# Antibody Recognition of an SCP2 Sterol-Binding Domain Protein: A Case Study

The target is the SCP2 sterol-binding domain-containing protein of *Rubrobacter taiwanensis*; the binder is an antibody Fv, with residues numbered sequentially along each chain.

Target sequence: MKTDNVSRYKPGTGGSVSRYGSAAEYFDHISRNLDPERARGIKGTYLFDISGAGKWTADFRDGEVTIEEGETKEPECTIMAGEEDWLRLVSGELDPMSATMSGKLRMKGDMSKAMQLQKIL

Starting binder: VH: QVQLLQSGAELVRPGSSVKISCKASGYTFTDLAMHWVKQRPGQGLEWIGQINPDVGEPHYNGNFRDKATLTADKSSSTAYMHLSSLTSEDSAVYFCARGHDKYPQYAYWGQGTLVTVSA VL: DIQMTQSPASLSVSVGETVTITCRASENIGKYLIWYQQKQGKSPQLLVYAVSNLADGVPSRFSGSGSGTQYSLKINSLQSEDFGSYYCQHPSFYNSTFGAGTKLEIK

In silico complex, binder last:
Amino acid sequence: MKTDNVSRYKPGTGGSVSRYGSAAEYFDHISRNLDPERARGIKGTYLFDISGAGKWTADFRDGEVTIEEGETKEPECTIMAGEEDWLRLVSGELDPMSATMSGKLRMKGDMSKAMQLQKIL
Amino acid sequence: QVQLLQSGAELVRPGSSVKISCKASGYTFTDLAMHWVKQRPGQGLEWIGQINPDVGEPHYNGNFRDKATLTADKSSSTAYMHLSSLTSEDSAVYFCARGHDKYPQYAYWGQGTLVTVSA
Amino acid sequence: DIQMTQSPASLSVSVGETVTITCRASENIGKYLIWYQQKQGKSPQLLVYAVSNLADGVPSRFSGSGSGTQYSLKINSLQSEDFGSYYCQHPSFYNSTFGAGTKLEIK
């Protein structure tokens, strides 16, 4: 998930890319720092199942989000990726559509919810 | 070099089924999803679905969910598509195509498998 | 679902002419527009990706352009090997949509 208020991933030039150190770090940061304008129009309960890292349940409420570690609610949409691929996605190193076409980013459940997430990837 | 080699042409009767193979070489088979595309004679391209060969998880175009079953065999680096309850509408060339790790594109295609459904 | 309207359906042209093929999306698709060439009896071949990037080995007489909902493939100074069919493609998270195709024939 890519955010406009996370500046540490943008200066990845010259063969080096700044990004989060772990999926846990990413979800902790987003829980406090999600740009409400980028999250506008995103509603519902999502499960992020990050292989090699863990699971996070996110409740989006049109510009706001609450994130809990683990599967704490029945999700409407599940997003699945390996941790390294997830970190590349949220840093902008990996294009979301390329990730989907290559099978690195997988989604199930309500596909309209999956499409809403494009706003923050 | 990356190569996708498909099984040969099939002539089959209505109501039967067929299984088409796509053997991949020149890359690590489990790294990238395999896609399938239909082309009826003289017509355009229609996406059928994809399979992640690492986990064996398919995703389908809704129009094909009751027609096609996608599987993958890691040990032989081969993707399969099973087509069931065949009708004349299923007569087509079927292509496999590989996803790309950086760009949303199909740079590599199999040679195609002609399926002819005839009474 | 996003609809891709490709035009024209066919063209009869002579070697040396300039050809433009268009693809219109039902909504903004950004950079997610790809072009393929398919010669008679062959598999499709990647021509242009991300709107304007030529695939390896594609001659510079081909160019892609566009944004929003309107996209074009241009062939300058058409050569005999350019005849065949052309398809645009838009991938999405849960589907992939091709235009209906443009058949390019010798006049």

Structures and binding outcomes alike are computed from predicted interfaces; none has been measured.

## Trial 1: heavy-chain H35->Y + heavy-chain D101->P + light-chain Y32->L

Heavy-chain H35, in CDR-H1, packs on target M101 and its side chain hydrogen-bonds to that residue's backbone. Heavy-chain D101, in CDR-H3, lies near target L94, S98 and K104 without firm contact. Light-chain Y32, in CDR-L1, hydrogen-bonds to target D95 and packs on D95 and M97.

Predicted binding deteriorates sharply versus the incumbent, which stays. The model finds no reliable placement for the variant. Leucine cannot hydrogen-bond to D95, a likely cost, but the three edits cannot be separated.

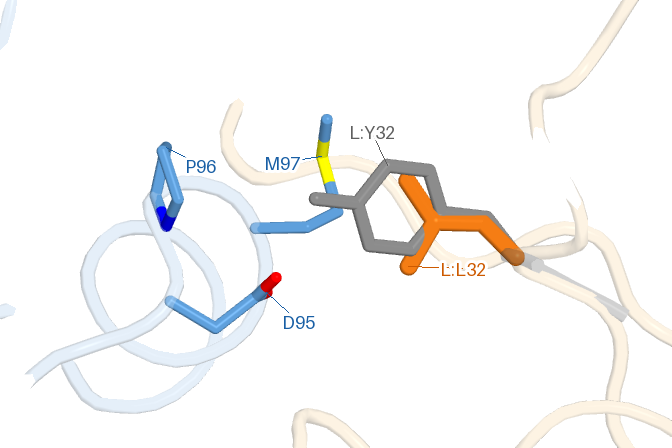
Light-chain Y32->L beside target D95, P96 and M97, laid onto the earlier pose: old side chain gray, new one orange, target residues blue. The close-ups each come from a single predicted structure, whose polar contacts are dashed; some don't hold up in repeat predictions, and the text doesn't count them.

## Trial 2: heavy-chain L32->G + heavy-chain G99->S + light-chain F93->Y

Heavy-chain L32 (CDR-H1) sits close to target S102, and heavy-chain G99 (CDR-H3) close to M101, both without firm contact. Light-chain F93, in CDR-L3, is far busier, packing on target P96, M97, T100, M107, A114 and Q118.

The variant's affinity for the target is estimated to be far lower than the incumbent's, so nothing carries forward. No trustworthy pose emerges. Tyrosine's added hydroxyl may sit poorly among largely nonpolar neighbors, though either heavy-chain edit could also contribute.

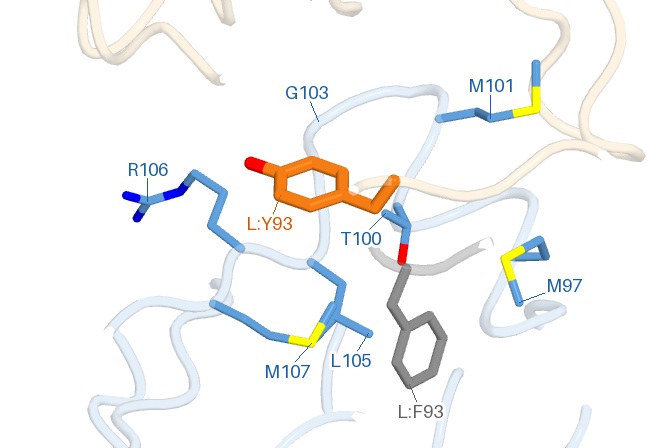
Light-chain F93->Y laid onto the earlier pose, with target M97, T100, M101, G103, L105, R106 and M107.

## Trial 3: heavy-chain A33->N

Heavy-chain A33, in CDR-H1, packs on target S102 and shares a backbone-to-backbone hydrogen bond with it.

For this variant, binding to the target probably improves, and N33 enters the incumbent. Both S102 contacts persist. Elsewhere, light-chain Y94 gains packing on target M107 and a side-chain hydrogen bond to its backbone, but gives up M115; heavy-chain N52 loses its contacts with G103 and R106. Asparagine's polar side chain may suit this polar spot, but the local contacts do not show how.

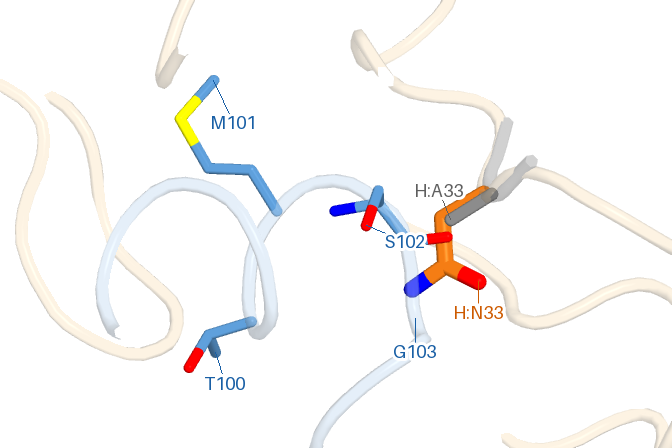
Heavy-chain A33->N near target T100, M101, S102 and G103.

## Trial 4: heavy-chain Q105->R + light-chain F93->N + light-chain Y94->F

Heavy-chain Q105 (CDR-H3) only approaches target M101. Light-chain F93 packs on P96, M97, T100, M107, M115 and Q118. Its neighbor Y94 packs on T100, M107 and M111, and its side chain hydrogen-bonds to the M107 backbone.

The modelled grip on the target loosens greatly, and the incumbent stands. The complex has no dependable predicted arrangement. N93 puts a polar group where a nonpolar one packed, and F94 lacks the hydroxyl needed for Y94's hydrogen bond; either could hurt, as could R105.

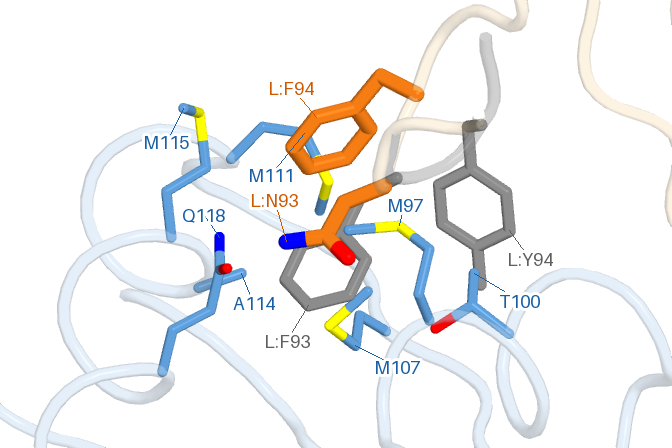
Light-chain F93->N and Y94->F laid onto the earlier pose, with target M97, T100, M107, M111, A114, M115 and Q118.

## Trial 5: heavy-chain Y103->P + light-chain Y32->R + light-chain F93->W

Heavy-chain Y103, in CDR-H3, hydrogen-bonds through its backbone to target S98. Light-chain Y32 holds D95 and packs on M97, while light-chain F93 fills the same nonpolar surface as before.

The predicted consequence for complex formation is a large loss; the incumbent is unchanged. Again the pose cannot be trusted. Proline has no backbone N-H to donate and tryptophan is bulkier than phenylalanine, so both are plausible culprits. R32's positive charge should at least be compatible with D95, yet it does not rescue the combination.

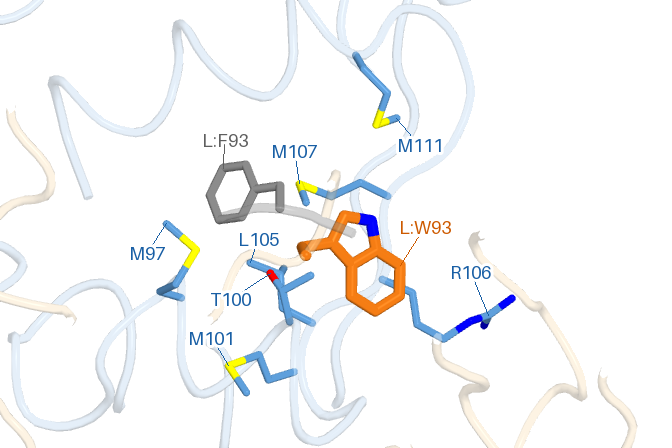
Light-chain F93->W laid onto the earlier pose, with target M97, T100, M101, L105, R106, M107 and M111.

## Trial 6: heavy-chain P104->T + light-chain Y32->N + light-chain P91->V

Heavy-chain P104 (CDR-H3) packs on target M97 and S98, and light-chain P91 (CDR-L3) on M97 and M101. Light-chain Y32 keeps its hydrogen bond and packing at D95.

Predicted binding falls far below the incumbent's, and the incumbent remains. The model does not settle on a pose. Asparagine is polar but lacks tyrosine's aromatic ring, so packing on M97 may suffer; the trial does not isolate that effect.

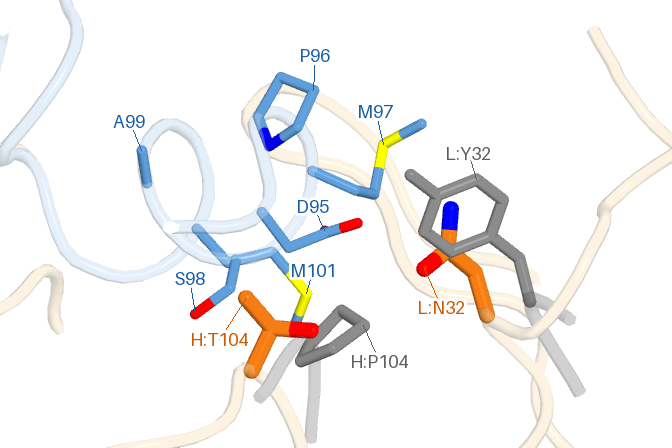
Light-chain Y32->N and heavy-chain P104->T laid onto the earlier pose, with target D95, P96, M97, S98, A99 and M101.

## Trial 7: heavy-chain N33->A + heavy-chain H100->S + heavy-chain Y103->H

This trial returns position 33 to alanine. N33 packs on target S102 and bonds to it backbone to backbone; H100 and Y103, both in CDR-H3, each make a backbone hydrogen bond to S98.

The variant's affinity is estimated to be lower than the incumbent's, a plain loss, so N33 stays. A33 retains the S102 contacts, but S100 and H103 no longer hydrogen-bond to S98. Light-chain contacts with M97 and M107 also disappear, while heavy-chain D31 and N52 gain contacts with K104, G103 and R106. Loss of the S98 bonds is a reasonable explanation, with the share due to N33->A unresolved.

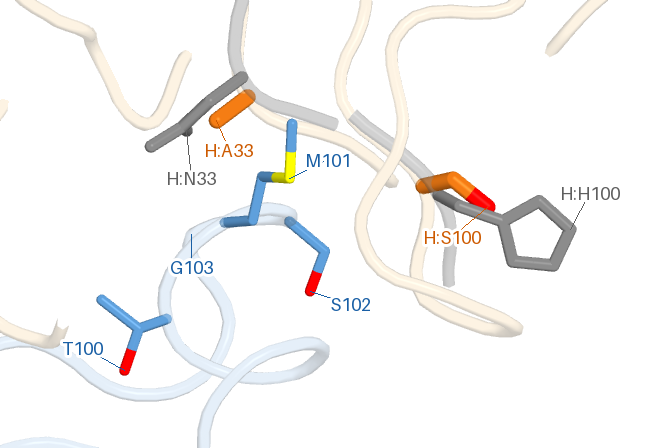
Heavy-chain N33->A and H100->S near target T100, M101, S102 and G103.

## Trial 8: heavy-chain L32->F + heavy-chain Y106->W + light-chain Y32->S

Heavy-chain L32 now packs on target S102, and heavy-chain Y106 (CDR-H3) packs on M101. Light-chain Y32 still engages D95 and M97.

Binding to the target probably deteriorates severely, leaving the incumbent in place. No credible pose is available for comparison. Serine is too small to replace tyrosine's packing, which may matter, but two aromatic substitutions accompany it.

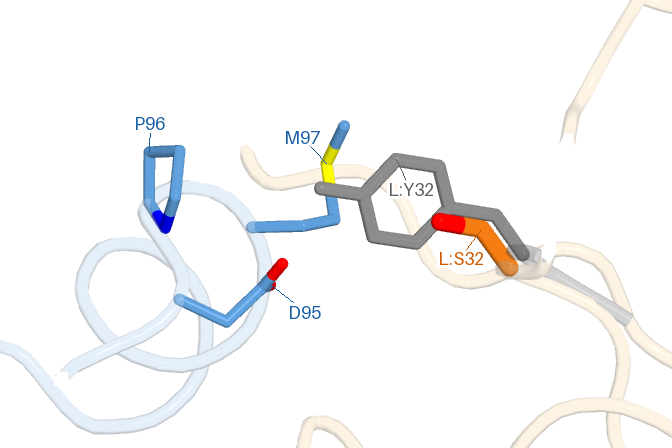
Light-chain Y32->S laid onto the earlier pose, with target D95, P96 and M97.

## Trial 9: heavy-chain V55->T + heavy-chain Y106->T + light-chain Y94->F

Heavy-chain V55, in CDR-H2, packs on target R106, and heavy-chain Y106 on M101. Light-chain Y94 packs on T100, M107 and M111 and hydrogen-bonds to the M107 backbone.

The variant's computed hold on the target weakens greatly; the incumbent carries on. Its placement is unreliable. T106 offers less surface to M101, and F94 cannot reproduce the side-chain hydrogen bond, but their effects remain entangled.

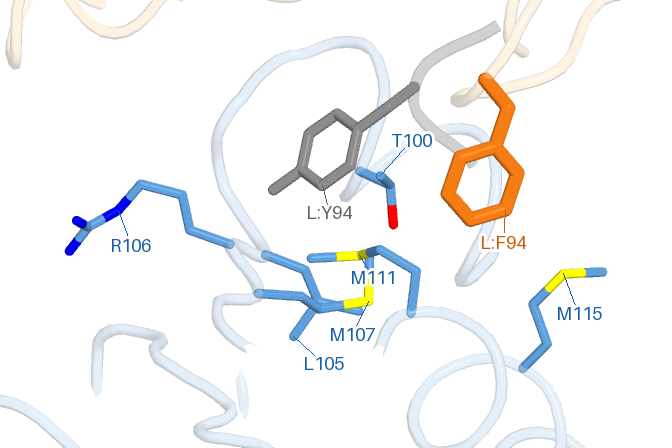
Light-chain Y94->F near target T100, L105, R106, M107, M111 and M115.

## Trial 10: heavy-chain D31->S + heavy-chain Q105->Y + light-chain P91->V

Heavy-chain D31 (CDR-H1) and Q105 are merely near target S102 and M101, respectively. Light-chain P91 packs on M97 and M101.

The predicted consequence for complex formation is a gain, and all three edits join the incumbent. S31 and Y105 still make no firm contact, while V91 keeps M101 but loses M97. Heavy-chain D101, itself unedited, gains a salt bridge with K104. That pairing of opposite charges may help, though the contacts do not reveal which edit matters.

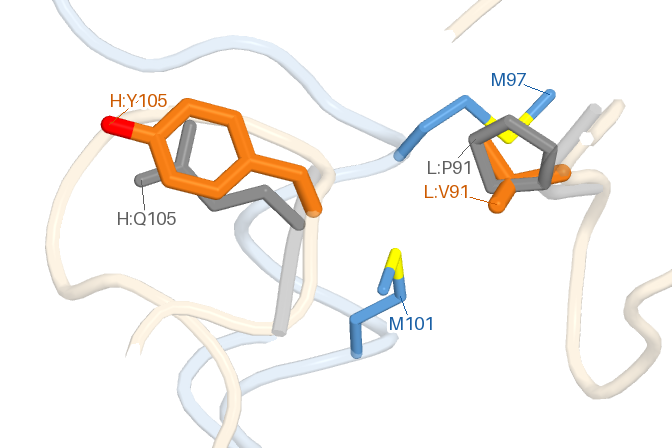
Light-chain P91->V and heavy-chain Q105->Y with target M97 and M101.

## Trial 11: heavy-chain V55->I + heavy-chain P58->T + heavy-chain D101->E

Heavy-chain V55 packs on target R106, P58 (CDR-H2) has no steady target contact, and D101 forms the salt bridge with K104.

Predicted binding improves over the incumbent, and the three edits carry forward together. I55 still packs on R106, and T58 still touches nothing steadily. E101 exchanges the salt bridge for a backbone hydrogen bond to K104. N33's side chain now hydrogen-bonds to the M101 backbone and P104 reaches D95, while heavy-chain Q50 loses its bond to T100. The new N33 bond may contribute, but no single edit earns the credit.

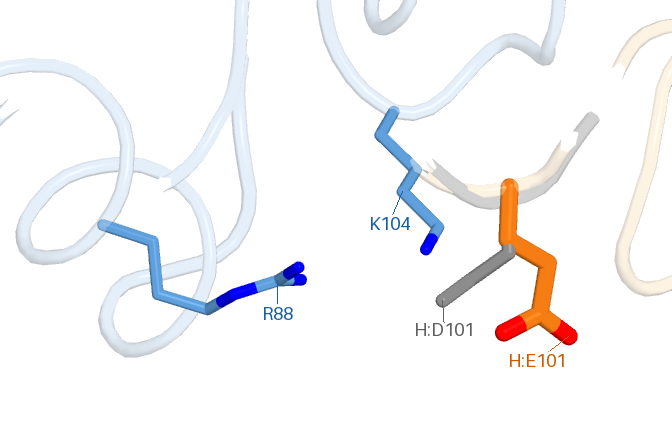
Heavy-chain D101->E near target R88 and K104.

## Trial 12: heavy-chain E101->D + heavy-chain Y105->F + light-chain Y94->P

E101's backbone bonds to target K104, Y105 hovers near M101, and light-chain Y94 packs on T100, M107 and M111 while hydrogen-bonding to M107.

The variant's affinity is estimated to be far lower than the incumbent's, which stays. D101 preserves the backbone bond and F105 remains near M101, but P94 has no steady target contact. N33 also loses M101, and light-chain F93 loses P96. Losing Y94's ring and hydroxyl is the likeliest cause visible in the contacts.

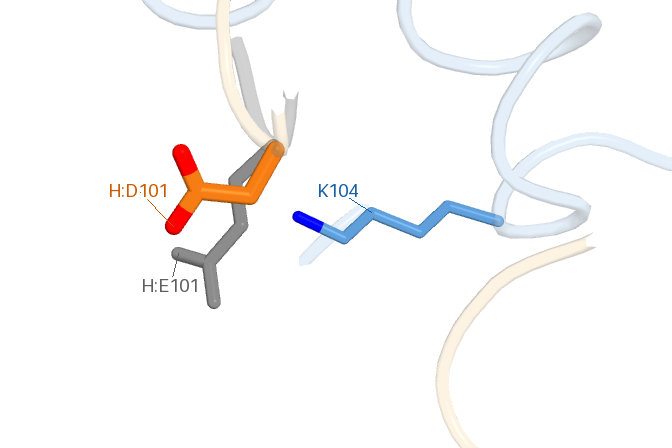
Heavy-chain E101->D beside target K104.

## Trial 13: light-chain F93->V

Light-chain F93 now packs on target P96, M97, T100, M107, A114, M115 and Q118.

Binding to the target probably persists about unchanged, so F93 remains in the incumbent. V93 keeps M97, T100, M107 and M115 but drops the other three. Heavy-chain H100 also loses its bond to S98. Valine is smaller but still nonpolar, which may be enough here.

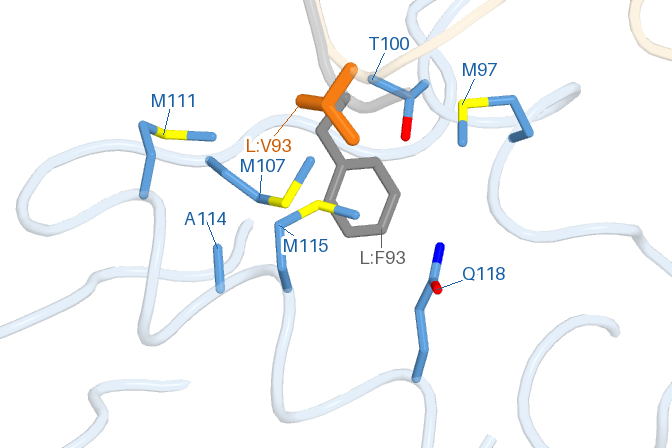
Light-chain F93->V with target M97, T100, M107, M111, A114, M115 and Q118.

## Trial 14: heavy-chain N33->Q + heavy-chain N52->S + light-chain Y32->F

N33 packs on target M101 and S102, with a side-chain hydrogen bond to the M101 backbone and a backbone-to-backbone bond to S102. Heavy-chain N52 (CDR-H2) lies near G103 and R106. Light-chain Y32 hydrogen-bonds to D95.

The predicted grip on the target loosens drastically, and the incumbent holds. The pose is too uncertain to interpret. F32 keeps the ring but lacks the hydroxyl for D95, and Q33 is longer than asparagine; either may contribute.

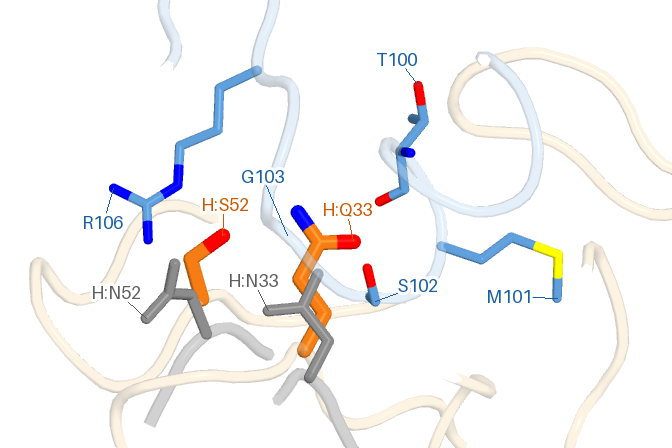
Heavy-chain N33->Q and N52->S laid onto the earlier pose, with target T100, M101, S102, G103 and R106.

## Trial 15: heavy-chain N33->A + light-chain V91->F + light-chain Y94->F

N33 contacts target M101 and S102 as before, V91 packs on M101, and light-chain Y94 both packs around M107 and hydrogen-bonds to its backbone.

The predicted consequence for complex formation is a large loss; the incumbent stays. A33 keeps only the backbone bond to S102. F91 packs on T100 and M101, and F94 packs widely but without the hydrogen bond. The bonds from H100 and Y103 to S98 vanish too, as does heavy-chain E57's salt bridge with R106. Lost polar contacts probably outweigh the added aromatic packing.

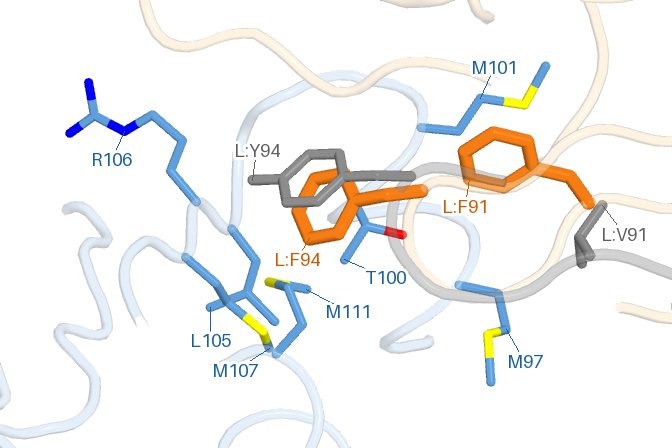
Light-chain Y94->F and V91->F near target M97, T100, M101, L105, R106, M107 and M111.

## Trial 16: heavy-chain E101->D

E101, in CDR-H3, makes a backbone hydrogen bond to target K104.

Predicted binding holds about steady versus the incumbent, which therefore keeps E101. D101 retains the backbone bond and adds a salt bridge with K104, but N33 loses its contacts with M101. The two acids share the same charge, and these changes may offset each other. The result also makes E101->D an unlikely sole cause of Trial 12's large loss.

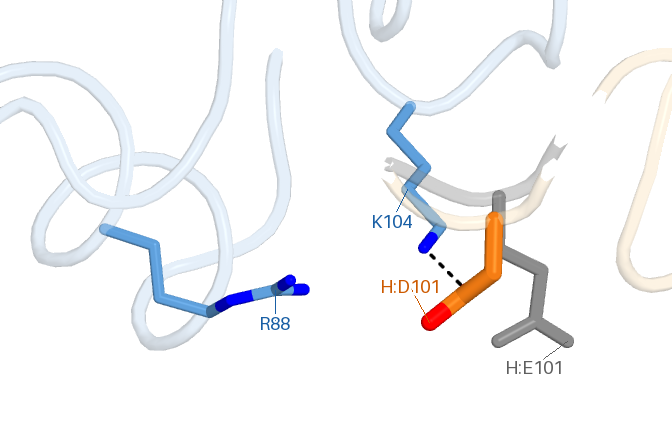
Heavy-chain E101->D near target R88 and K104.

## The final design

The overall best is the Trial 11 design, predicted to bind far better than the start. It carries heavy-chain D31->S + A33->N + V55->I + P58->T + D101->E + Q105->Y and light-chain P91->V.

Final binder: VH: QVQLLQSGAELVRPGSSVKISCKASGYTFTSLNMHWVKQRPGQGLEWIGQINPDIGETHYNGNFRDKATLTADKSSSTAYMHLSSLTSEDSAVYFCARGHEKYPYYAYWGQGTLVTVSA VL: DIQMTQSPASLSVSVGETVTITCRASENIGKYLIWYQQKQGKSPQLLVYAVSNLADGVPSRFSGSGSGTQYSLKINSLQSEDFGSYYCQHVSFYNSTFGAGTKLEIK

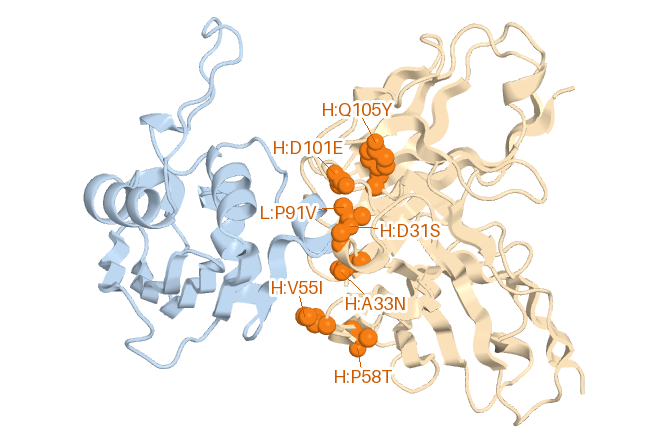
The whole final complex, target pale blue and binder pale orange, with side chains that differ from the start as orange spheres.

## What this target wants from a binder

The predictions favor asparagine at heavy-chain 33, the clearest single-edit gain. It faces target M101 and S102; alanine and glutamine appear only in losing combinations after that.

On the light chain, they favor keeping Y32 against D95 and M97, and Y94 against T100, M107 and M111. Both positions seem to want an aromatic ring with a hydroxyl. Every replacement tried there accompanies a large loss, but always alongside other edits, so the case is strong rather than proven. Position 93 wants a nonpolar side chain: phenylalanine and valine are predicted to be about equal, while tyrosine, asparagine and tryptophan occur only in failed combinations.

In CDR-H3, the backbone bonds from H100, K102 and Y103 to S98 look worth preserving, so proline at 103 is a risk. An acid at 101 suits positively charged K104, with aspartate and glutamate nearly interchangeable. E57 likewise pairs with R106, beside a nonpolar residue at 55. Heavy-chain H35 and Y106 both address M101, and their replacements fared badly, though never alone.

Position 91 is less settled: valine appears in both a gain and a large loss. The safest course the predictions suggest is to protect the polar anchors at D95, S98 and M107, keep nonpolar packing around the methionines, and test uncertain positions one at a time.